# Reading a nanobody interface through its mutations

The starting design is a nanobody (VHH) that lays its CDR3 loop alongside a strand of its target, the gibberellin regulated protein from Synechococcales. All structures and binding effects here are computed rather than measured, so they may be mistaken.

Target sequence: MNRLTLVLVLLAAGCLASGTARAQDYDMFPSKAAAEQRAKELKCSGVFAMGKDWMPCQNFEAYQKAVSKEK

Starting nanobody: EVQLVESGGGLVQPGGSLTLSCAASGFTYIVLLSAWYRQAPGKKRELVAYIFDDGTIWYMDSVKGRFTISRDNAKNSVYLQMNSLRAEDTAVYYCAKLVVVEDGGRTIARMYWGQGTLVTVSS

Computed backbone of the complex, before any changes:
């Protein structure tokens, strides 16, 4: 008879976590038209410039709200 | 390895002030914007303020005139000066930075987040 209890290791292993940053990738497009198409999929309107590229929605706040719904 | 570490949170009385700091390390990327978010108990996380790489600044309406975002590019740091604090400002405050990342010949926008610092405004 056996009791394989090794799985417990997953529990609190990361307890001493440092300030490691979490990351999320966002859409950026070289063309305005591509960003506009993405905005339609996200159900927001407009596009805005980000560096040399374009992002969907009217502004960054609107984009973040729209993307968070997609998960 | 990229790290964002917030500091400066604490317990403060209404009308008081706090300065939040965000130290970034491991960044070799071009930073497109730096931001502060907050999440109050039982509420969704909300964008408080941001500053673009060109210096353009935005604030949410409820903090305008009370909060000031600033940065020190030499120290790779961003700050949030919070004055005239109210109970409604009680939240965990998060630093975030959006950067340009090149991956296999592609350019990506990547947002990094810190762990947060608690601000409690209570008498």

Numbering runs sequentially along each chain and follows no antibody scheme. Binder residues Ala109, Met111 and Trp113 make backbone hydrogen bonds with target Tyr26, Gln24 and Arg22, respectively, like neighbouring strands in a sheet. Binder Arg110 forms a salt bridge with target Asp25. Nearby, the binder's Leu32, Leu33 and Leu98 cover a hydrophobic patch made of the target's Tyr26, Met28, Met50 and Phe60.

Every mutation is in the binder. Each variant is built on the running best, initially the starting design, and compared with it.

## Ala109→Tyr

Problem: Does Ala109→Tyr weaken the interaction between binder and target?

Solution: Yes, it is predicted to weaken it. In CDR3, alanine pairs with the backbone of target Tyr26 and rests against target Met28. The tyrosine variant cannot be placed reliably, perhaps because its ring needs more room than the paired strands allow. Alanine stays.

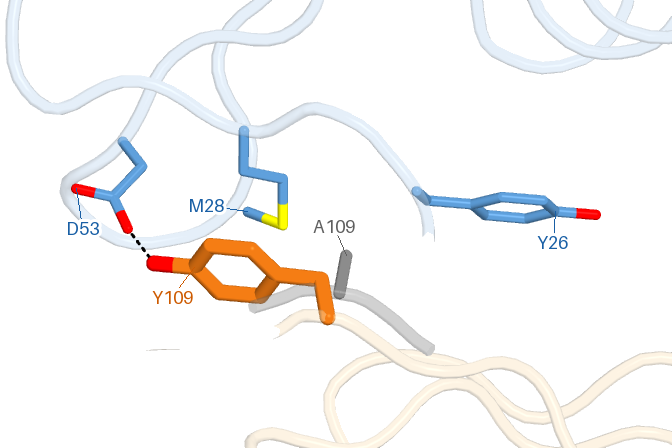
Ala109→Tyr beside target Tyr26, Met28 and Asp53, with the old side chain gray, the new one orange and target residues blue. Each close-up shows one of several predicted models, with close polar atoms joined by dashes; the discussion ignores those that don't recur across predictions.

## Ile108→Leu

Problem: Does the binder bind the target better with Ile108→Leu?

Solution: No, predicted binding is about the same. This CDR3 isoleucine leans on target Asp25, whereas leucine only grazes target Asp25, Tyr26 and Met28. That packing seems to matter little, and the starting design remains the running best.

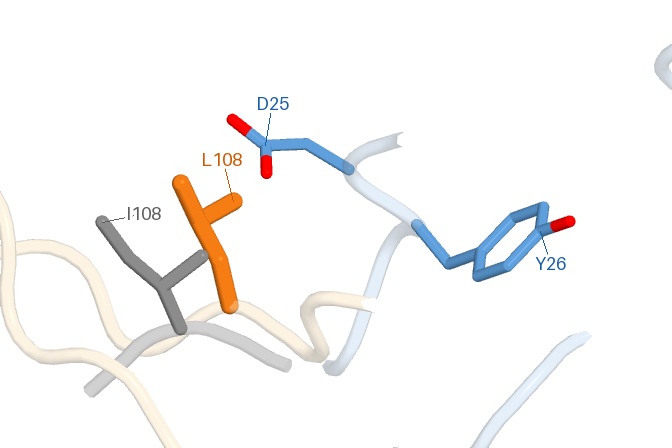
Ile108→Leu beside target Asp25 and Tyr26.

## Leu98→Lys

Problem: Is the Leu98→Lys variant a poorer binder than the running best?

Solution: Yes, it is predicted to be far poorer. Leu98, early in CDR3, sits against target Tyr26, Met50 and Phe60. Lysine yields no dependable binding arrangement, plausibly because burying a charge among hydrophobic side chains is costly. Leucine stays.

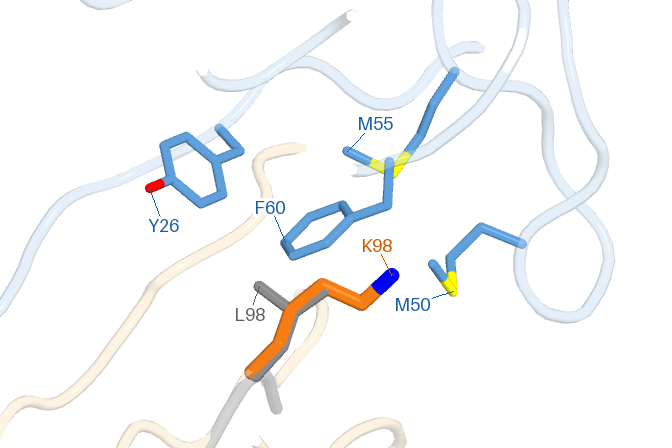
Leu98→Lys, overlaid on the earlier pose, with target Tyr26, Met50, Met55 and Phe60.

## Arg110→Gly/Tyr112→Leu

Problem: Might the Arg110→Gly/Tyr112→Leu variant be expected to bind more poorly?

Solution: Yes, poorer binding is expected. In CDR3, Arg110 touches target Ala23 and pairs with target Asp25, while Tyr112 covers target Ala21 and Ala23. Glycine cannot form a salt bridge, and leucine lacks the broad ring. The variant's placement is uncertain, and neither mutation can be blamed alone. Both are dropped.

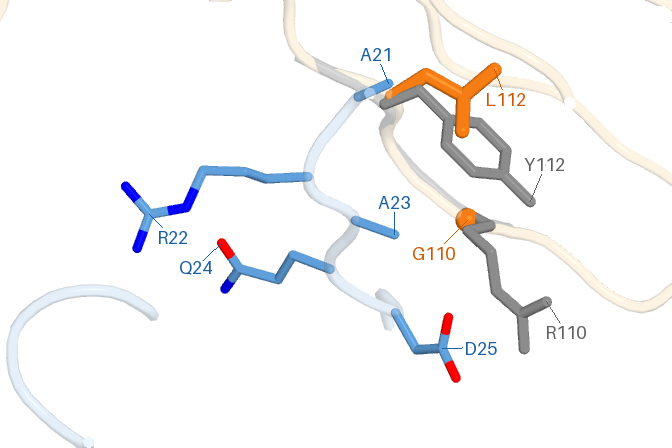
Arg110→Gly/Tyr112→Leu, overlaid on the earlier pose, along target Ala21 to Asp25.

## Arg110→Pro

Problem: The budget covers only variants that improve binding. Does Arg110→Pro qualify?

Solution: It doesn't; predicted binding falls sharply, and no trustworthy complex emerges. Proline removes the charge facing target Asp25 and restricts the backbone, which may disturb the strand pairing on either side. Arginine stays.

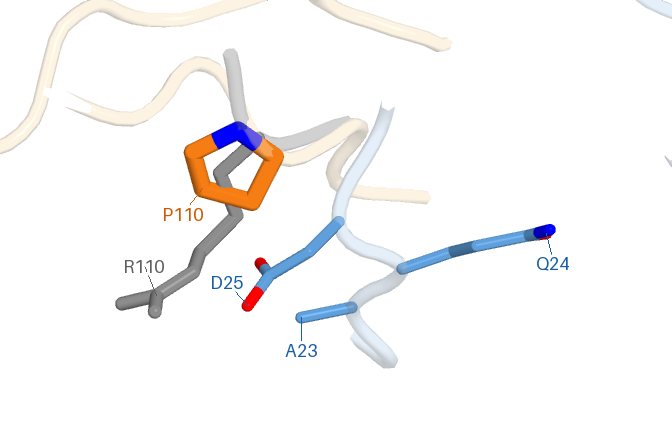
Arg110→Pro, overlaid on the earlier pose, with target Ala23, Gln24 and Asp25.

## Thr107→Ile

Problem: Does the Thr107→Ile variant bind more tightly or more loosely than the running best?

Solution: More tightly, by prediction. This CDR3 threonine only brushes target Met28 and Asp53. Isoleucine settles against both and also reaches target Phe29 and Pro30. A larger, nonpolar branched side chain appears to suit this mostly hydrophobic surface. The variant becomes the running best.

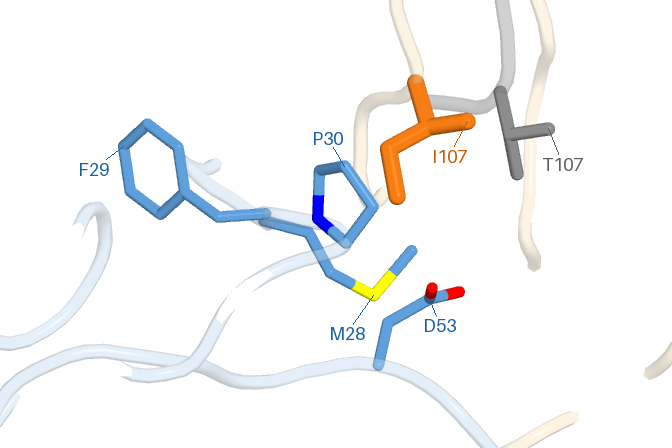
Thr107→Ile with target Met28, Phe29, Pro30 and Asp53.

## Tyr50→Asp/Ala109→Phe

Problem: Does Tyr50→Asp/Ala109→Phe weaken the interaction?

Solution: Yes, the modelled interaction is much weaker. Binder Tyr50, in CDR2, lies against target Phe60, and binder Ala109 against target Tyr26 and Met28. A charge beside the target's Phe60 or crowding along the strand could be responsible, but the variant has no reliable structure to inspect. Neither mutation is kept.

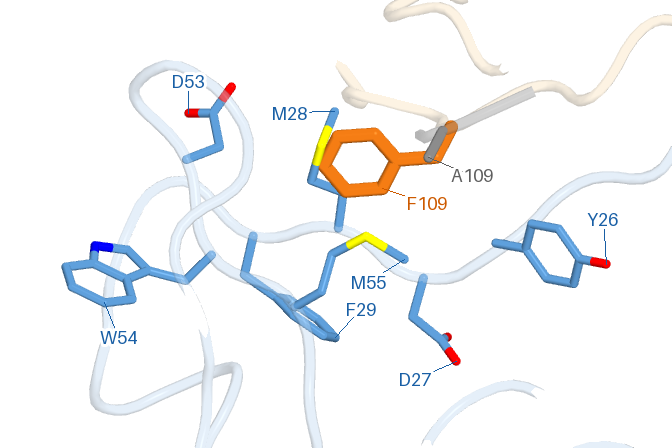
Ala109→Phe, overlaid on the earlier pose, near target Tyr26 to Phe29 and Asp53 to Met55.

## Ala109→Gly

Problem: Does the binder bind the target better with Ala109→Gly?

Solution: Yes, better binding is predicted. Glycine keeps the backbone hydrogen bond to target Tyr26 but gives up alanine's packing. Binder Leu33 gains contact with target Met50, and binder Gln115 bonds to the backbone of target Thr20, while the binder's Leu32, Leu98 and Trp113 lose some packing.

These trades do not clearly explain the gain, though removing the methyl group may let the strands settle more comfortably. Gly109 joins Ile107 in the running best.

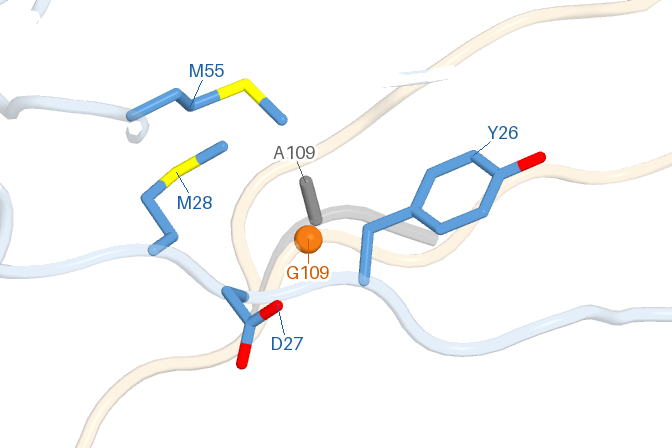
Ala109→Gly with target Tyr26, Asp27, Met28 and Met55.

## Ile107→Tyr/Tyr112→Glu

Problem: Is the Ile107→Tyr/Tyr112→Glu variant a poorer binder than the running best?

Solution: Yes, far poorer in the prediction. Binder Tyr107 loses isoleucine's hold on target Phe29 and Pro30 and only skims target Met28 and Asp53. Binder Glu112 finds no lasting partner where tyrosine covers target Ala21 and Ala23. The backbone bond from binder Val2 to target Ala21 also goes. Either mutation could drive the decline, and both are dropped.

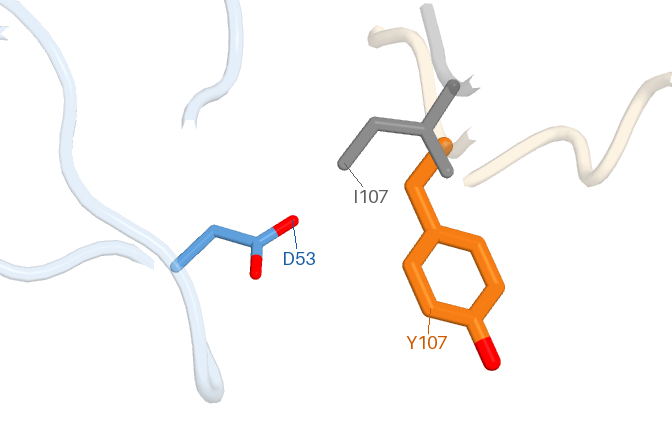
Ile107→Tyr near target Asp53, with the old binder overlaid on the new pose.

## Trp58→Leu

Problem: Might the Trp58→Leu variant be expected to bind more poorly?

Solution: No; similar binding is expected. Trp58, in CDR2, lies against target Glu61 and hydrogen-bonds to it, while leucine makes no persistent target contact. Those interactions appear dispensable, so a visible contact need not be an important one. The running best is unchanged.

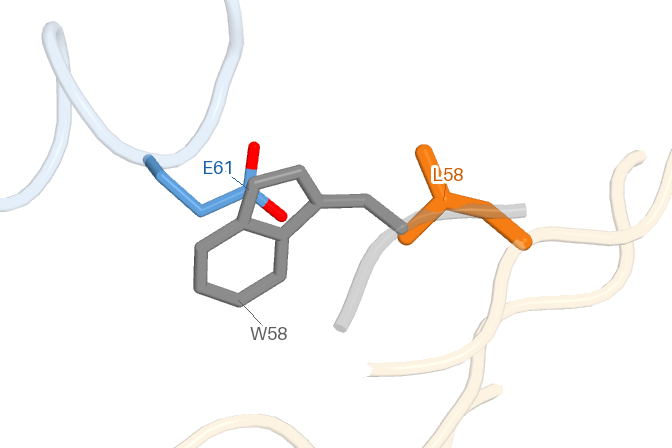
Trp58→Leu beside target Glu61.

## Ile108→Leu between Ile107 and Gly109

Problem: If only improvements earn a place, does Ile108→Leu qualify now that its neighbours have changed?

Solution: It doesn't; predicted binding is flat. Both side chains rest on target Asp25, which again suggests that these isomers are interchangeable here. Isoleucine stays.

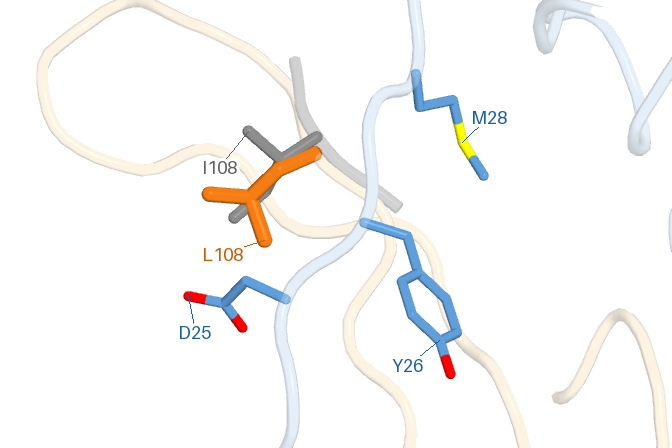
Ile108→Leu with target Asp25, Tyr26 and Met28.

## Ile107→Tyr/Met111→Gln

Problem: Does Ile107→Tyr/Met111→Gln make the binder hold the target more tightly or more loosely?

Solution: Much more loosely, as modelled. Binder Tyr107 touches target Pro30 and Asp53 but loses target Met28 and Phe29. Further along CDR3, Gln111 keeps the backbone bond to target Gln24 and adds a hydrogen bond to target Tyr26, yet no longer reaches target Phe60. The binder's Tyr50 and Gln115 also lose hydrogen bonds. The new polar contact apparently cannot offset these losses, and the pair is dropped.

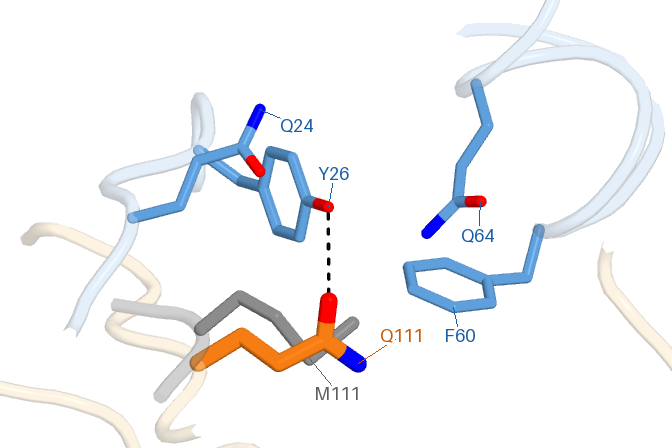
Met111→Gln with target Gln24, Tyr26, Phe60 and Gln64.

## Ile107→Trp/Arg110→Leu

Problem: Does Ile107→Trp/Arg110→Leu weaken the interaction?

Solution: Yes, the predicted weakening is large, and the binder's position becomes uncertain. Leucine cannot replace the salt bridge to target Asp25, and tryptophan may fit poorly where isoleucine meets target Met28 to Pro30. Their effects cannot be separated, and neither is kept.

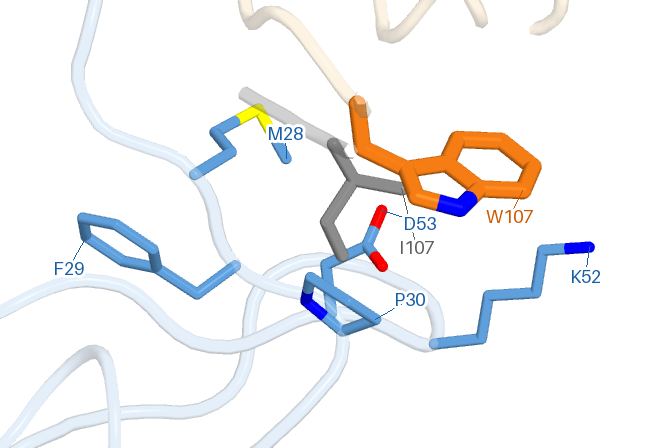
Ile107→Trp with target Met28, Phe29, Pro30, Lys52 and Asp53.

## Phe52→Glu/Met111→Leu

Problem: Does the binder bind the target better with Phe52→Glu/Met111→Leu?

Solution: Yes, it is predicted to bind better. In CDR2, Phe52 lies against target Phe48 and Met50, whereas glutamate hardly reaches target Ala49 and Met50. Binder Leu111 retains the backbone bond to target Gln24 and the packing on target Tyr26, but leaves target Phe60. Binder Tyr50 now bonds to the backbone of that phenylalanine and leans on target Glu61, which loses its hydrogen bonds to binder Tyr50 and Trp58.

The rearrangement may help, but the contacts offer no clear explanation, and neither mutation is tested alone. Both enter the running best.

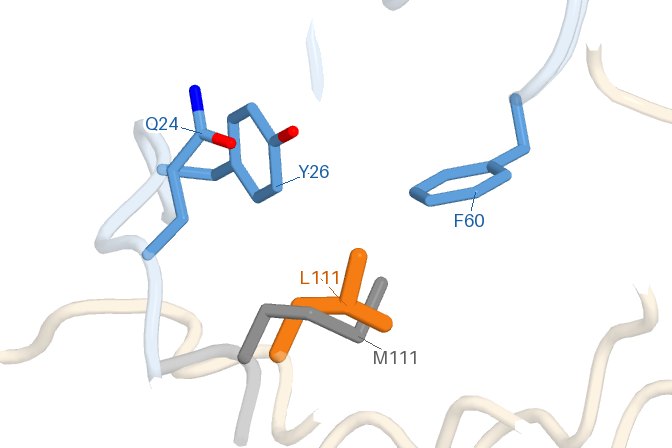
Met111→Leu with target Gln24, Tyr26 and Phe60.

## Leu33→Phe/Gly109→Thr

Problem: Is the Leu33→Phe/Gly109→Thr variant a poorer binder than the running best?

Solution: Yes, it is computed to be far poorer. Leu33, in CDR1, fits against target Met50 and Phe60, while binder Gly109 pairs with target Tyr26. Both mutations add bulk, so crowding is plausible, although no dependable pose shows it. Both are dropped.

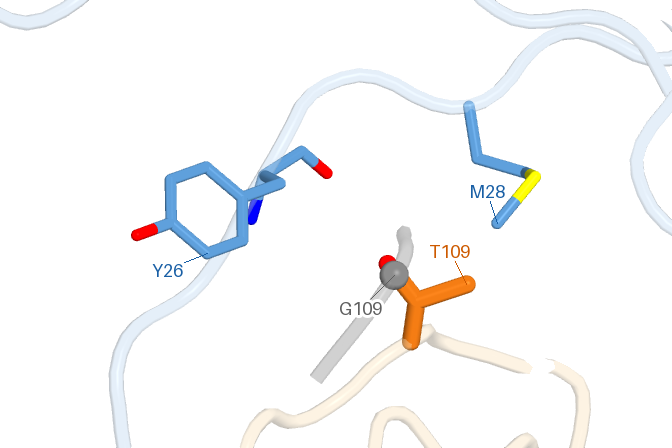
Gly109→Thr, overlaid on the earlier pose, with target Tyr26 and Met28.

## Leu33→Ile

Problem: Might the Leu33→Ile variant be expected to bind more poorly?

Solution: No; binding is predicted to be similar. Isoleucine preserves the contacts with target Met50 and Phe60. Nearby, target Met50 gains binder Glu52 as a partner and loses binder Leu98. The site seems to accept either branching pattern at this size, and leucine stays.

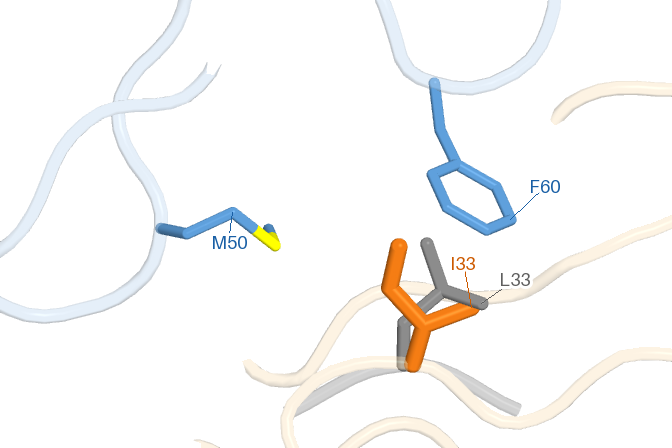
Leu33→Ile with target Met50 and Phe60.

## Gly109→Leu/Arg110→Ser

Problem: With a budget reserved for better binders, does Gly109→Leu/Arg110→Ser qualify?

Solution: It doesn't; predicted binding drops steeply. Leucine presses against target Tyr26, Met28 and Met55, but the backbone bond to target Tyr26 disappears and the binder shifts. Serine keeps neither arginine's salt bridge to target Asp25 nor its contact with target Ala23. Extra packing seems a poor substitute for these anchors, and the pair is dropped.

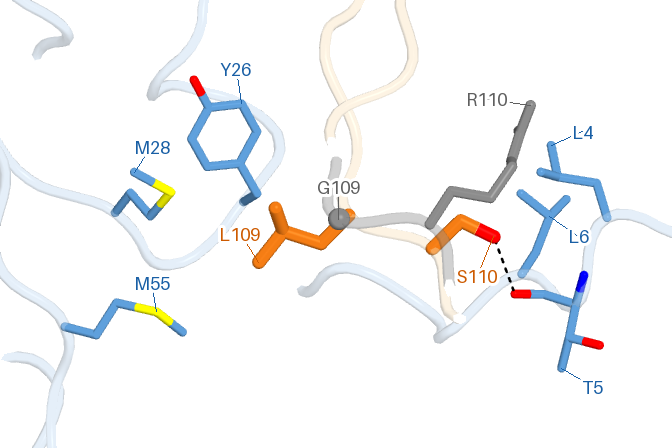
Gly109→Leu/Arg110→Ser near target Leu4 to Leu6, Tyr26, Met28 and Met55, with the old binder overlaid on the new pose.

## Gly109→Met

Problem: Does the Gly109→Met variant bind more tightly or more loosely than the running best?

Solution: Far more loosely, by prediction. Methionine keeps the backbone bond and adds contacts with target Tyr26, Met28 and Met55, and binder Arg106 gains a salt bridge to target Asp27. However, binder Leu33 and Leu98 lose target Met50, and binder Ile107 loses target Phe29. The long side chain may act as a wedge that lifts other residues away. Glycine stays.

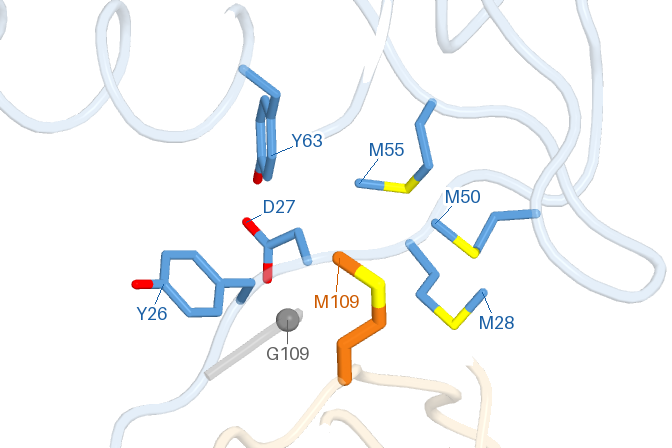
Gly109→Met with target Tyr26, Asp27, Met28, Met50, Met55 and Tyr63.

## The resulting design

The overall best carries Phe52→Glu/Thr107→Ile/Ala109→Gly/Met111→Leu. It is predicted to bind far better than the starting design, and its interface is modelled with confidence.

Final nanobody: EVQLVESGGGLVQPGGSLTLSCAASGFTYIVLLSAWYRQAPGKKRELVAYIEDDGTIWYMDSVKGRFTISRDNAKNSVYLQMNSLRAEDTAVYYCAKLVVVEDGGRIIGRLYWGQGTLVTVSS

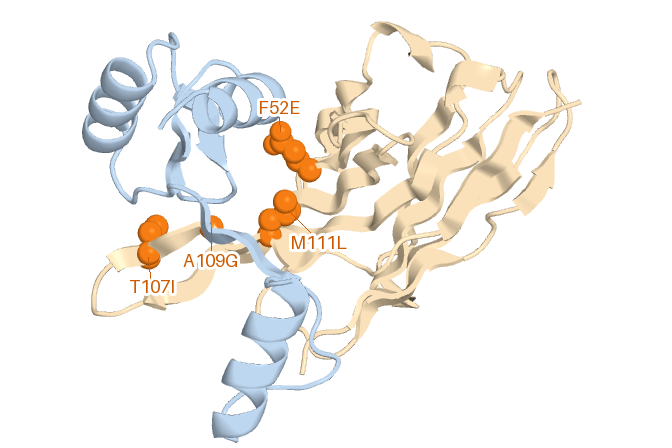
The final complex, with the target pale blue, the binder pale orange and side chains that differ from the start shown as orange spheres.

## What this target wants from a binder

The predictions favor a CDR3 that pairs with the target's strand, joining binder positions 109, 111 and 113 to the backbones of target Tyr26, Gln24 and Arg22. Binder position 109 does best with glycine, followed by alanine. Binder position 107 favors isoleucine against target Met28, Phe29, Pro30 and Asp53. Binder Arg110 is worth keeping opposite target Asp25, since every variant replacing it fares worse, although only proline is tested alone.

The predictions also favor medium-sized hydrophobic side chains at binder positions 33, 98 and 111, covering target Tyr26, Met50 and Phe60. The benefit of binder Leu111 is seen only together with Glu52. Binder positions 33 and 108 accept leucine or isoleucine, and position 58 tolerates leucine in place of tryptophan.

The clearest things to avoid in the binder are bulk at 109, lysine at 98 and proline at 110. Aromatic rings at 107 and replacement of Tyr112 are also suspect, though that evidence comes only from paired mutations. For predicted binding, added contacts seem useful only when the paired strands and the surrounding hydrophobic fit can accommodate them.